The target is a bacterial thioredoxin domain-containing protein.

Target sequence: MTAPTRPAPAIEAVQWFNTETPSTLDALRGRVVVIEAFQMLCPGCVSHGLPQATRIHETFSRDDVFVFGLHSVFEHHEAQGPTSLKAFLHEYRIAFPVAVDAPGEAGGLPVTMTRYGMQGTPTLVLIGRDGHRRAQHFGHVADLRLGAEIMALIAEPARVRPSGNPRV

Starting minibinder sequence: MEFGSPEFNKKVEEVFEDFYEQQKKALEEAGFPFSPDLDKEVAVLAAYVRKVFPDLTEEQIDELKKKAKEFLKRKRR

Computed backbone of the complex, before any changes:
């Protein structure tokens, strides 16, 4: 069954690391976007999600695929601030851009995490070249499945033919 | 309202239901199946209670994880 697609909700970030210019999904149109939502104190993120995002970042051309981490804090707020995150990114050699998800009310769930209906971390989101959300994987997803999904998205046409003026 | 009282527990249940419905709506409107991960969502569900009870301690949130697990198990049925 082909799932309906919708434009991916906007990212609400209060800070970015490992980049001089914050990115928006509109500016990334034309590339497959991979979002790795994580927390630095999340064991599954450290052991699986972030290493997987690093492998994607190293495997695919940056002309085809844009990878960024989204630090979506919902636990241990005092231990997961921007100073700690900066040190974490350095020590774990995370080279791709990382956005800090805008915090929710009174220590509640972060804004982007809420918009995407994320069930926790790690969560990996695939956005097609047209800016539409194509997959959302909570927890573990195997490299081979993910690689196949990413290649399929890279192969999609970048442009939509005009519907009201057929060439034939 | 006292932490752990019957009134508190009933309000927490309402908050859990609100989160469940919000998450369901967000995923289904985007065309993704909503299938809660009943073993992995416990921490997120417990943390969401701070939206209504912002002063809960980390210890109290840890206590709420038990209630979150029971809630998610009922949703599996």
């Amino acid at each position: 069954m082909t799932a309906p697609t919708r434009p991916a909700p906007a990212i609400e970030a209060v800070q970015w690391f490992n980049t001089e210019t914050p990115s928006t999904l509109d500016a990334l149109r034309g590339r497959v976007v991979v979002i790795e939502a994580f927390q630095m104190l999340c064991p599954g993120c450290v052991s699986h999600g972030l290493p997987q995002a690093t492998r994607i970042h190293e495997t695919f051309s940056r002309d085809d695929v844009f990878v960024f981490g989204l630090h979506s804090v919902f636990e241990h707020h005092e231990a997961q601030g921007p100073t700690s995150l900066k040190a974490f990114l350095h020590e774990y050699r995370i080279a791709f851009p990382v956005a800090v998800d805008a915090p929710g009310e009174a220590g509640g769930l972060p804004v982007t995490m809420t918009r995407y209906g994320m069930q926790g971390t790690p969560t990996l989101v695939l956005i097609g070249r047209d800016g539409h959300r194509r997959a959302q994987h909570f927890g573990h997803v195997a490299d081979l499945r993910l690689g196949a999904e990413i290649m399929a998205l890279i192969a999609e046409p970048a442009r939509v033919r005009p519907s009201g003026n057929p060439r034939v | 309202m006292e932490f752990g009282s019957p009134e508190f527990n009933k309000k927490v249940e309402e908050v859990f239901e609100d989160f469940y419905e919000q998450q369901k709506k967000a995923l289904e409107e985007a065309g993704f199946p909503f299938s809660p991960d009943l073993d992995k969502e416990v921490a997120v569900l417990a943390a969401y209670v701070r939206k209504v009870f912002p002063d809960l301690t980390e210890e109290q949130i840890d206590e709420l994880k038990k209630k979150a697990k029971e809630f998610l198990k009922r949703k599996r049925r």

All structures and outcomes described here were computed from models of the binding interface, not measured.

In the first trial, introducing V44A into the starting binder produced a large loss in predicted binding. V44, in the binder's second helix, had packed against the target's F74, L109, M113 and Q119. With alanine there, the complex could no longer be modelled reliably. Removing valine's branches probably left this largely hydrophobic patch underfilled, so the starting sequence remained the working design.

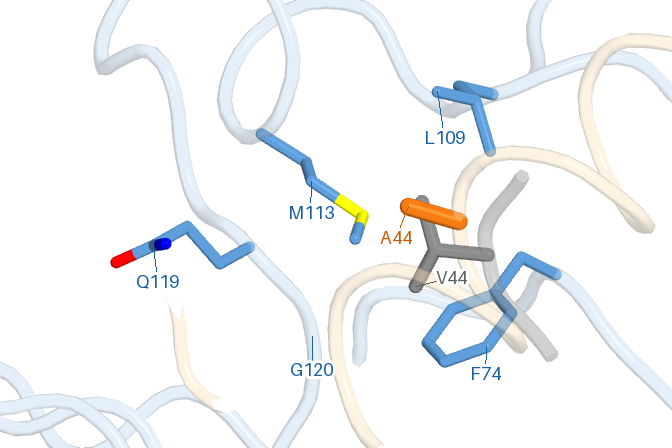
V44A laid onto the earlier pose beside target F74, L109, M113, Q119 and G120, with the old side chain gray, the new one orange and the target's residues blue. Each close-up shows one of several predicted models, with close polar atoms joined by dashes; only those that persist from model to model count as bonds in the text.

The next trial combined F19W, A30D and E41W, and the predicted verdict was a severely impaired binder. In the first helix, F19 had rested on the target's L109, and A30 had grazed its P4, R6 and R133. The binder's loop residue E41 had packed against and hydrogen-bonded to target Q119. The variant had no dependable placement on the target. The bulky tryptophans or the new charge could have been responsible, and all three mutations were dropped.

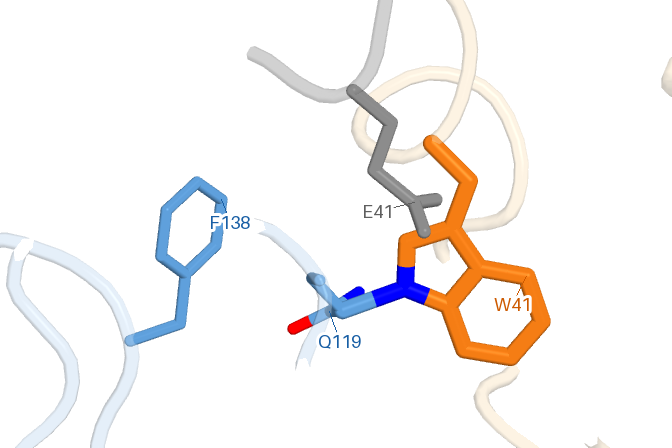
E41W beside target Q119 and F138.

With S35Q, E41F and R50Y together, predicted binding deteriorated sharply. The backbone of the binder's S35 had hydrogen-bonded to target Q119, while R50, in the second helix, had only brushed the target's H77, A106 and G107. Again the model could not settle on a complex. Phenylalanine cannot reproduce E41's side-chain hydrogen bond to Q119, though the trial did not separate that from the other changes.

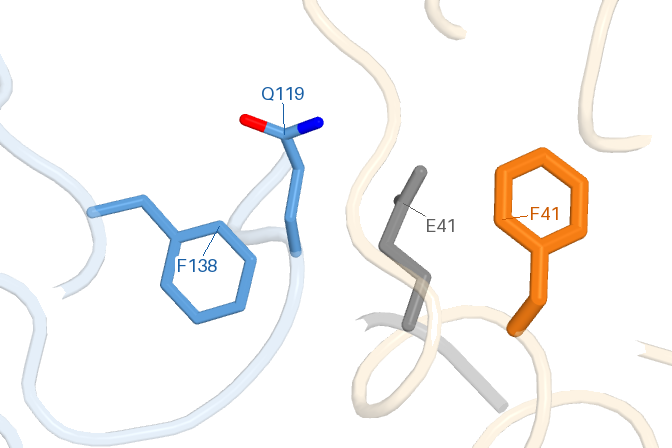
E41F laid onto the earlier pose beside target Q119 and F138.

For predicted binding, the combination of F19Y, F32L and D39K was beneficial. The binder's Y19 kept phenylalanine's contact with target L109, added packing on T114 and hydrogen-bonded to the backbone of M118, something its new hydroxyl makes possible. In the binder's loop, L32 covered the target's R133, R134 and A135 as F32 had, and position 39 made no lasting contact before or after. Target R133 also gained a hydrogen bond from the binder's A26 backbone and packing from A30. Tyrosine offered an appealing explanation, but no mutation was tested alone. All three entered the working design.

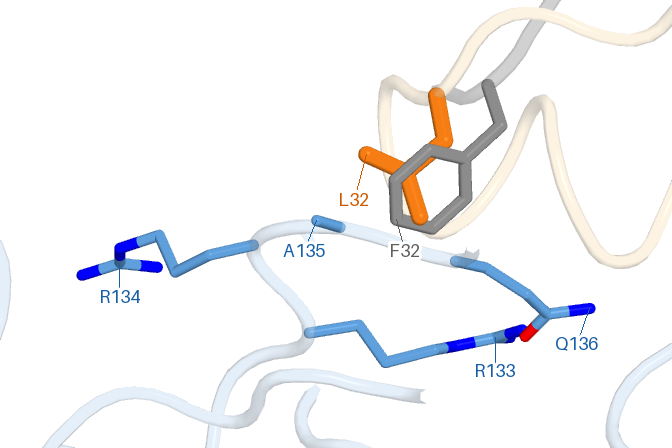
F32L beside target R133, R134, A135 and Q136.

Introduced into this binder, V44E greatly impaired predicted binding and left no trustworthy model of the complex. It put a charge where valine had nestled among the target's F74, L109, M113 and Q119, and burying a carboxylate is costly. Together with the alanine result, this suggested that the site needed a side chain both nonpolar and large enough to fill it.

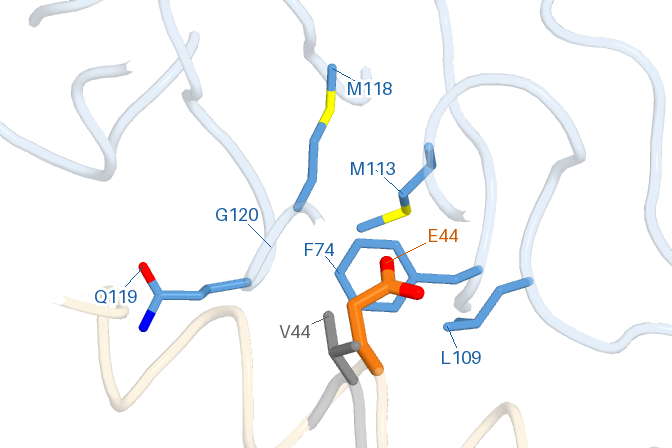
V44E laid onto the earlier pose beside target F74, L109, M113, M118, Q119 and G120.

L32H produced a large predicted loss against the working design. Leucine had lain along the target's R133, R134 and A135, whereas the histidine variant could not be placed with any certainty. Since both phenylalanine and leucine had packed here, histidine's polarity seemed a likelier problem than its ring. Leucine stayed.

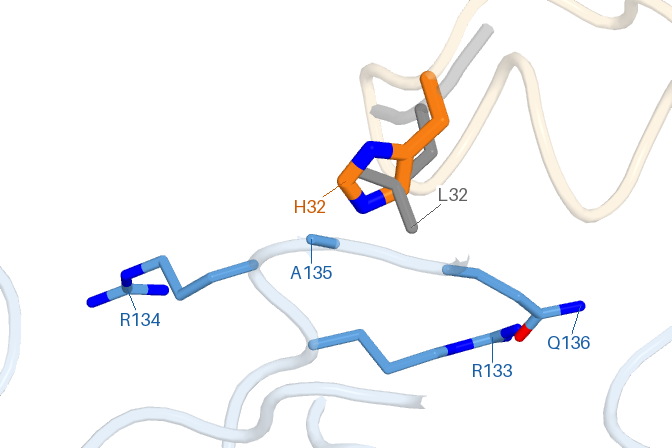
L32H laid onto the earlier pose beside target R133, R134, A135 and Q136.

For K40R, the computed verdict was a much poorer binder. The loop lysine had packed on target F138. Arginine preserved that packing and added a hydrogen bond to the F138 backbone, while the backbone of binder E29 gained one to target R6. These contacts did not explain the loss, a reminder that extra hydrogen bonds need not mean a better design. Lysine was retained.

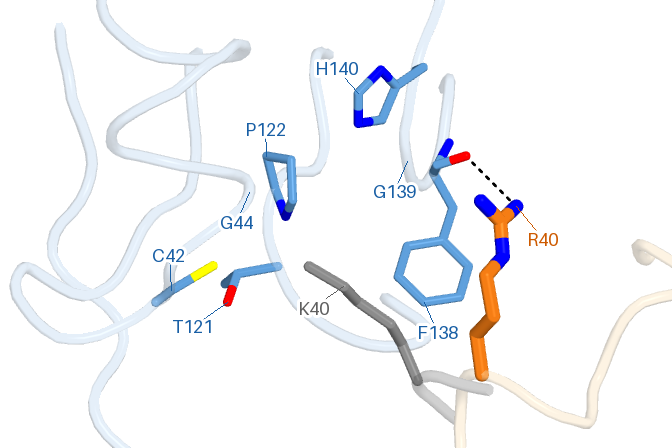
K40R with target C42, G44, T121, P122, F138, G139 and H140.

When Q23N, L27M and A43M were tried together, predicted binding fell far below that of the working design. In the binder's first helix, Q23 had packed on target G117 and hydrogen-bonded to the M118 backbone, and L27 had packed on target Q136. In the second helix, A43 had lightly touched the target's F74 and E75. No convincing complex emerged. Asparagine may have been too short to reach the backbone, or either methionine may have fitted poorly.

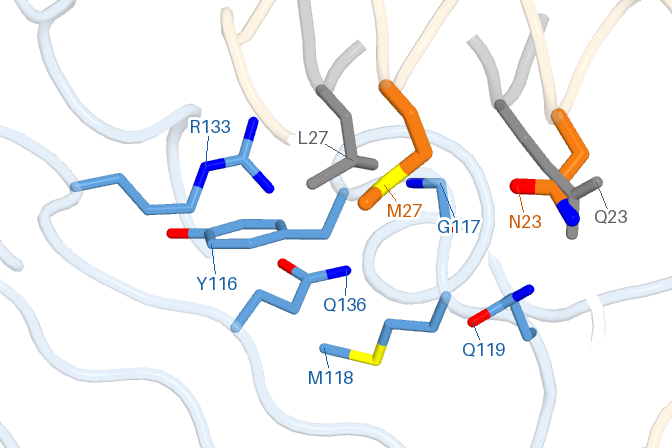
Q23N and L27M with target Y116, G117, M118, Q119, R133 and Q136.

Q22N was very harmful to predicted binding. The binder's Q22 had made only glancing contact with target T114, too little to explain why the variant's position on the target became so uncertain. Asparagine is less comfortable in helices than glutamine, so it may have unsettled the first helix. The mutation was discarded.

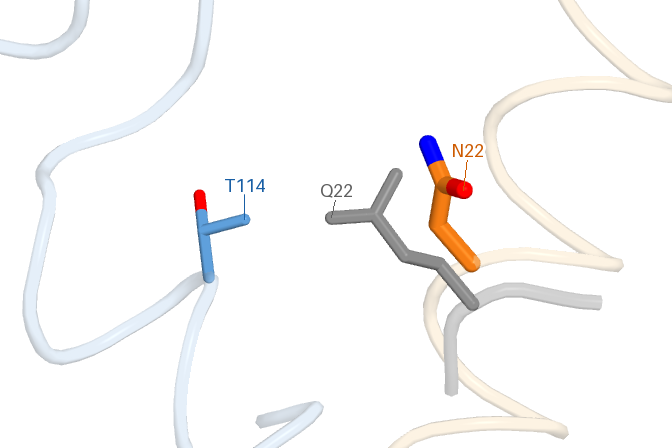
Q22N near target T114.

E41S improved the binder's predicted binding. Glutamate had both packed against target Q119 and hydrogen-bonded to it, and serine kept the bond without the packing. A small, neutral polar group may have suited this loop position better than a long, charged one. That would fit the earlier losses with tryptophan and phenylalanine, although those came with other mutations. S41 joined the working design.

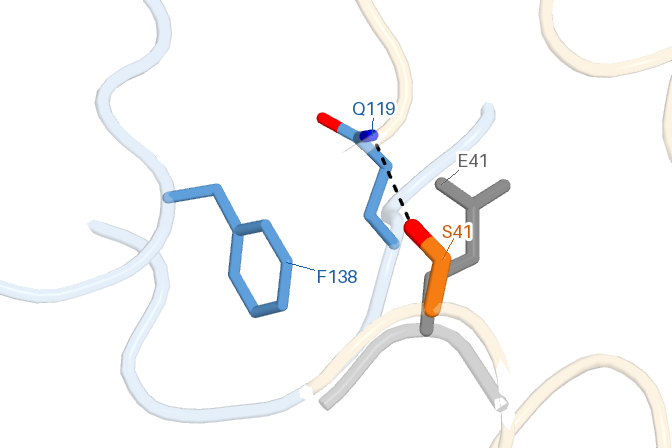
E41S beside target Q119 and F138.

Introducing A30E produced a loss in predicted binding. Glutamate packed on target R133, as alanine had, and also formed a salt bridge with it. However, the backbone-to-backbone hydrogen bond between binder E29 and target R6 disappeared, as did the packing of binder L32 on target A135. The longer side chain may have bought its salt bridge at the expense of the surrounding fit.

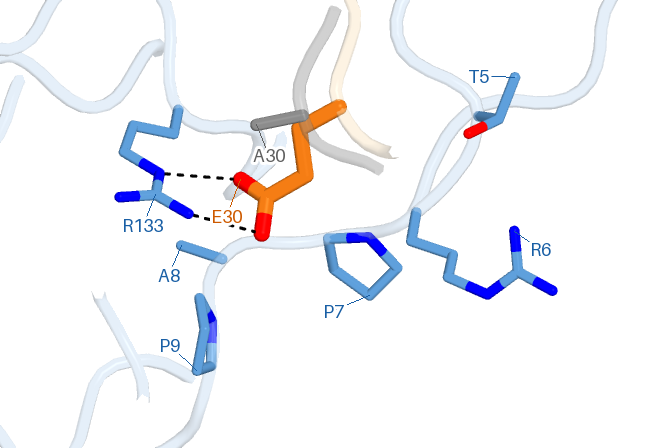
A30E with target T5, R6, P7, A8, P9 and R133.

The A30N variant was also judged a weaker binder in the predictions. Where alanine had packed on target R133, asparagine only skimmed that residue and the target's A3, P4, R6 and P7. Binder E29 gained a salt bridge to target R6 but again lost their backbone hydrogen bond. Both replacements thus suggested that alanine's small size let this end of the helix sit close to the target, and A30 stayed.

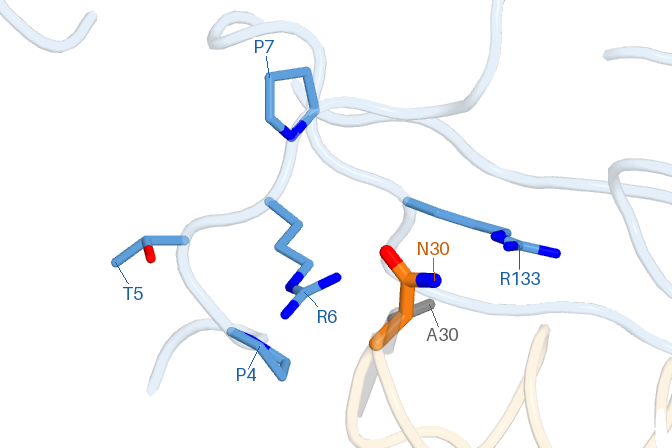
A30N with target P4, T5, R6, P7 and R133.

With K25E, predicted binding remained essentially unchanged. Neither lysine nor glutamate at this position in the first helix made sustained contact with the target, which probably explained why reversing the charge mattered so little. The working design kept K25.

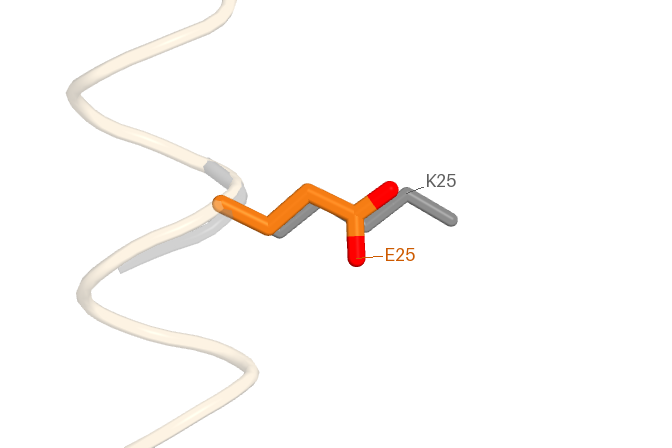
K25E, with no target residue close enough to be drawn.

L38P was beneficial for predicted binding. Neither residue at this loop position engaged the target consistently, but contacts shifted elsewhere. Binder Q23 gained a hydrogen bond to the target's G117 backbone, binder K40 gained one to its F138 backbone, and binder A43 packed on its F74. A salt bridge between binder K65 and target E75 was lost. Proline restricts backbone motion and may have held the loop in a shape that seated its neighbors better. It was carried forward.

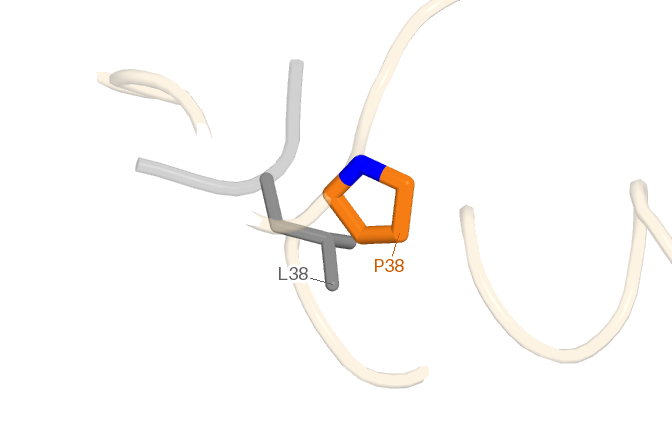
L38P, with no target residue near enough to be shown.

Placed in this binder, A43S had no appreciable effect on predicted binding. Serine packed against target F74 just as alanine had. The site apparently tolerated either small side chain, with the hydroxyl adding no new interaction, so alanine was kept.

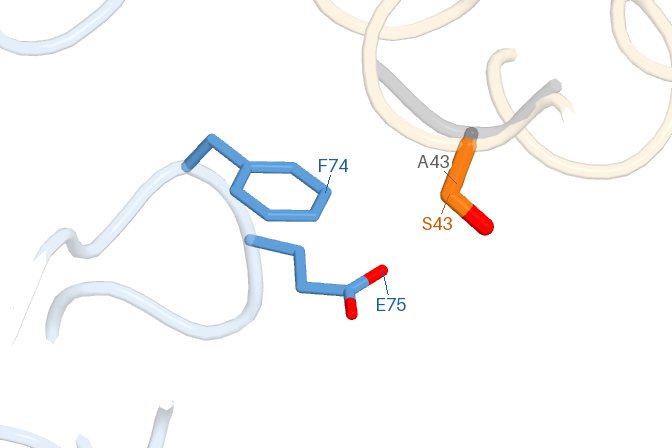
A43S beside target F74 and E75.

K67L produced no net change in predicted binding. This position in the third helix had no stable contact with the target as either residue. Elsewhere, binder S41 packed on target Q119 and showed a hydrogen bond to it that the working design no longer held steadily. Meanwhile, binder Q23 and K40 lost their bonds to the target's G117 and F138 backbones, and binder V44 lost contact with target G120. These shifts may have offset one another, and the mutation was not adopted.

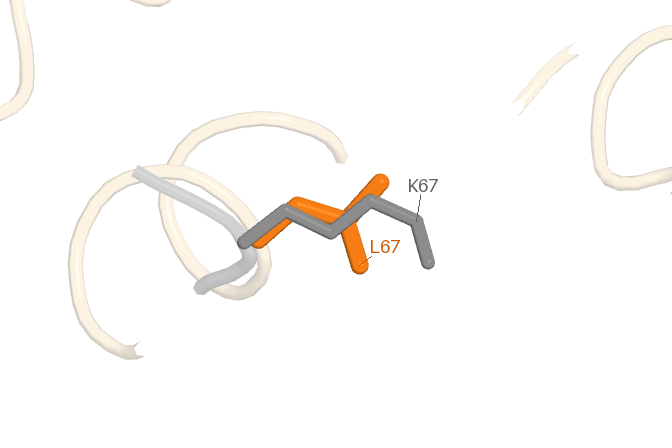
K67L, with no target residue within drawing distance.

The best design overall carried F19Y, F32L, L38P, D39K and E41S. It had a confidently modelled interface and far better predicted binding than the starting binder.

Final sequence: MEFGSPEFNKKVEEVFEDYYEQQKKALEEAGLPFSPDPKKSVAVLAAYVRKVFPDLTEEQIDELKKKAKEFLKRKRR

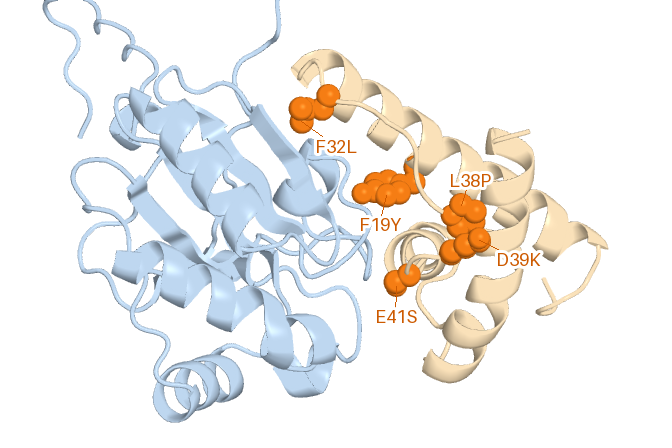
The whole final complex, with the target pale blue, the binder pale orange and the side chains that differ from the start as orange spheres.

For this target, the predictions favored a nonpolar side chain like valine at binder position 44, filling the patch formed by target F74, L109, M113, Q119 and G120, with the binder's A43, A47 and Y48 packing around it. They favored Y19 and Q23 on the binder, whose polar tips reached the target's backbone at G117 and M118, though neither was tested alone. Near target R133, they preferred a small alanine at binder position 30 and a hydrophobic residue at 32. In the binder's loop, the favored choices were proline at 38, a small polar serine at 41, and lysine at 40 against target F138.

The predictions argued against shrinking or charging binder position 44, putting histidine at 32, enlarging 30 with a polar side chain, and the seemingly mild swaps K40R and Q22N. Binder positions 25 and 67 tolerated the changes tried. New salt bridges near the target's R6 and R133 did not pay off when the backbone hydrogen bond to R6 was lost.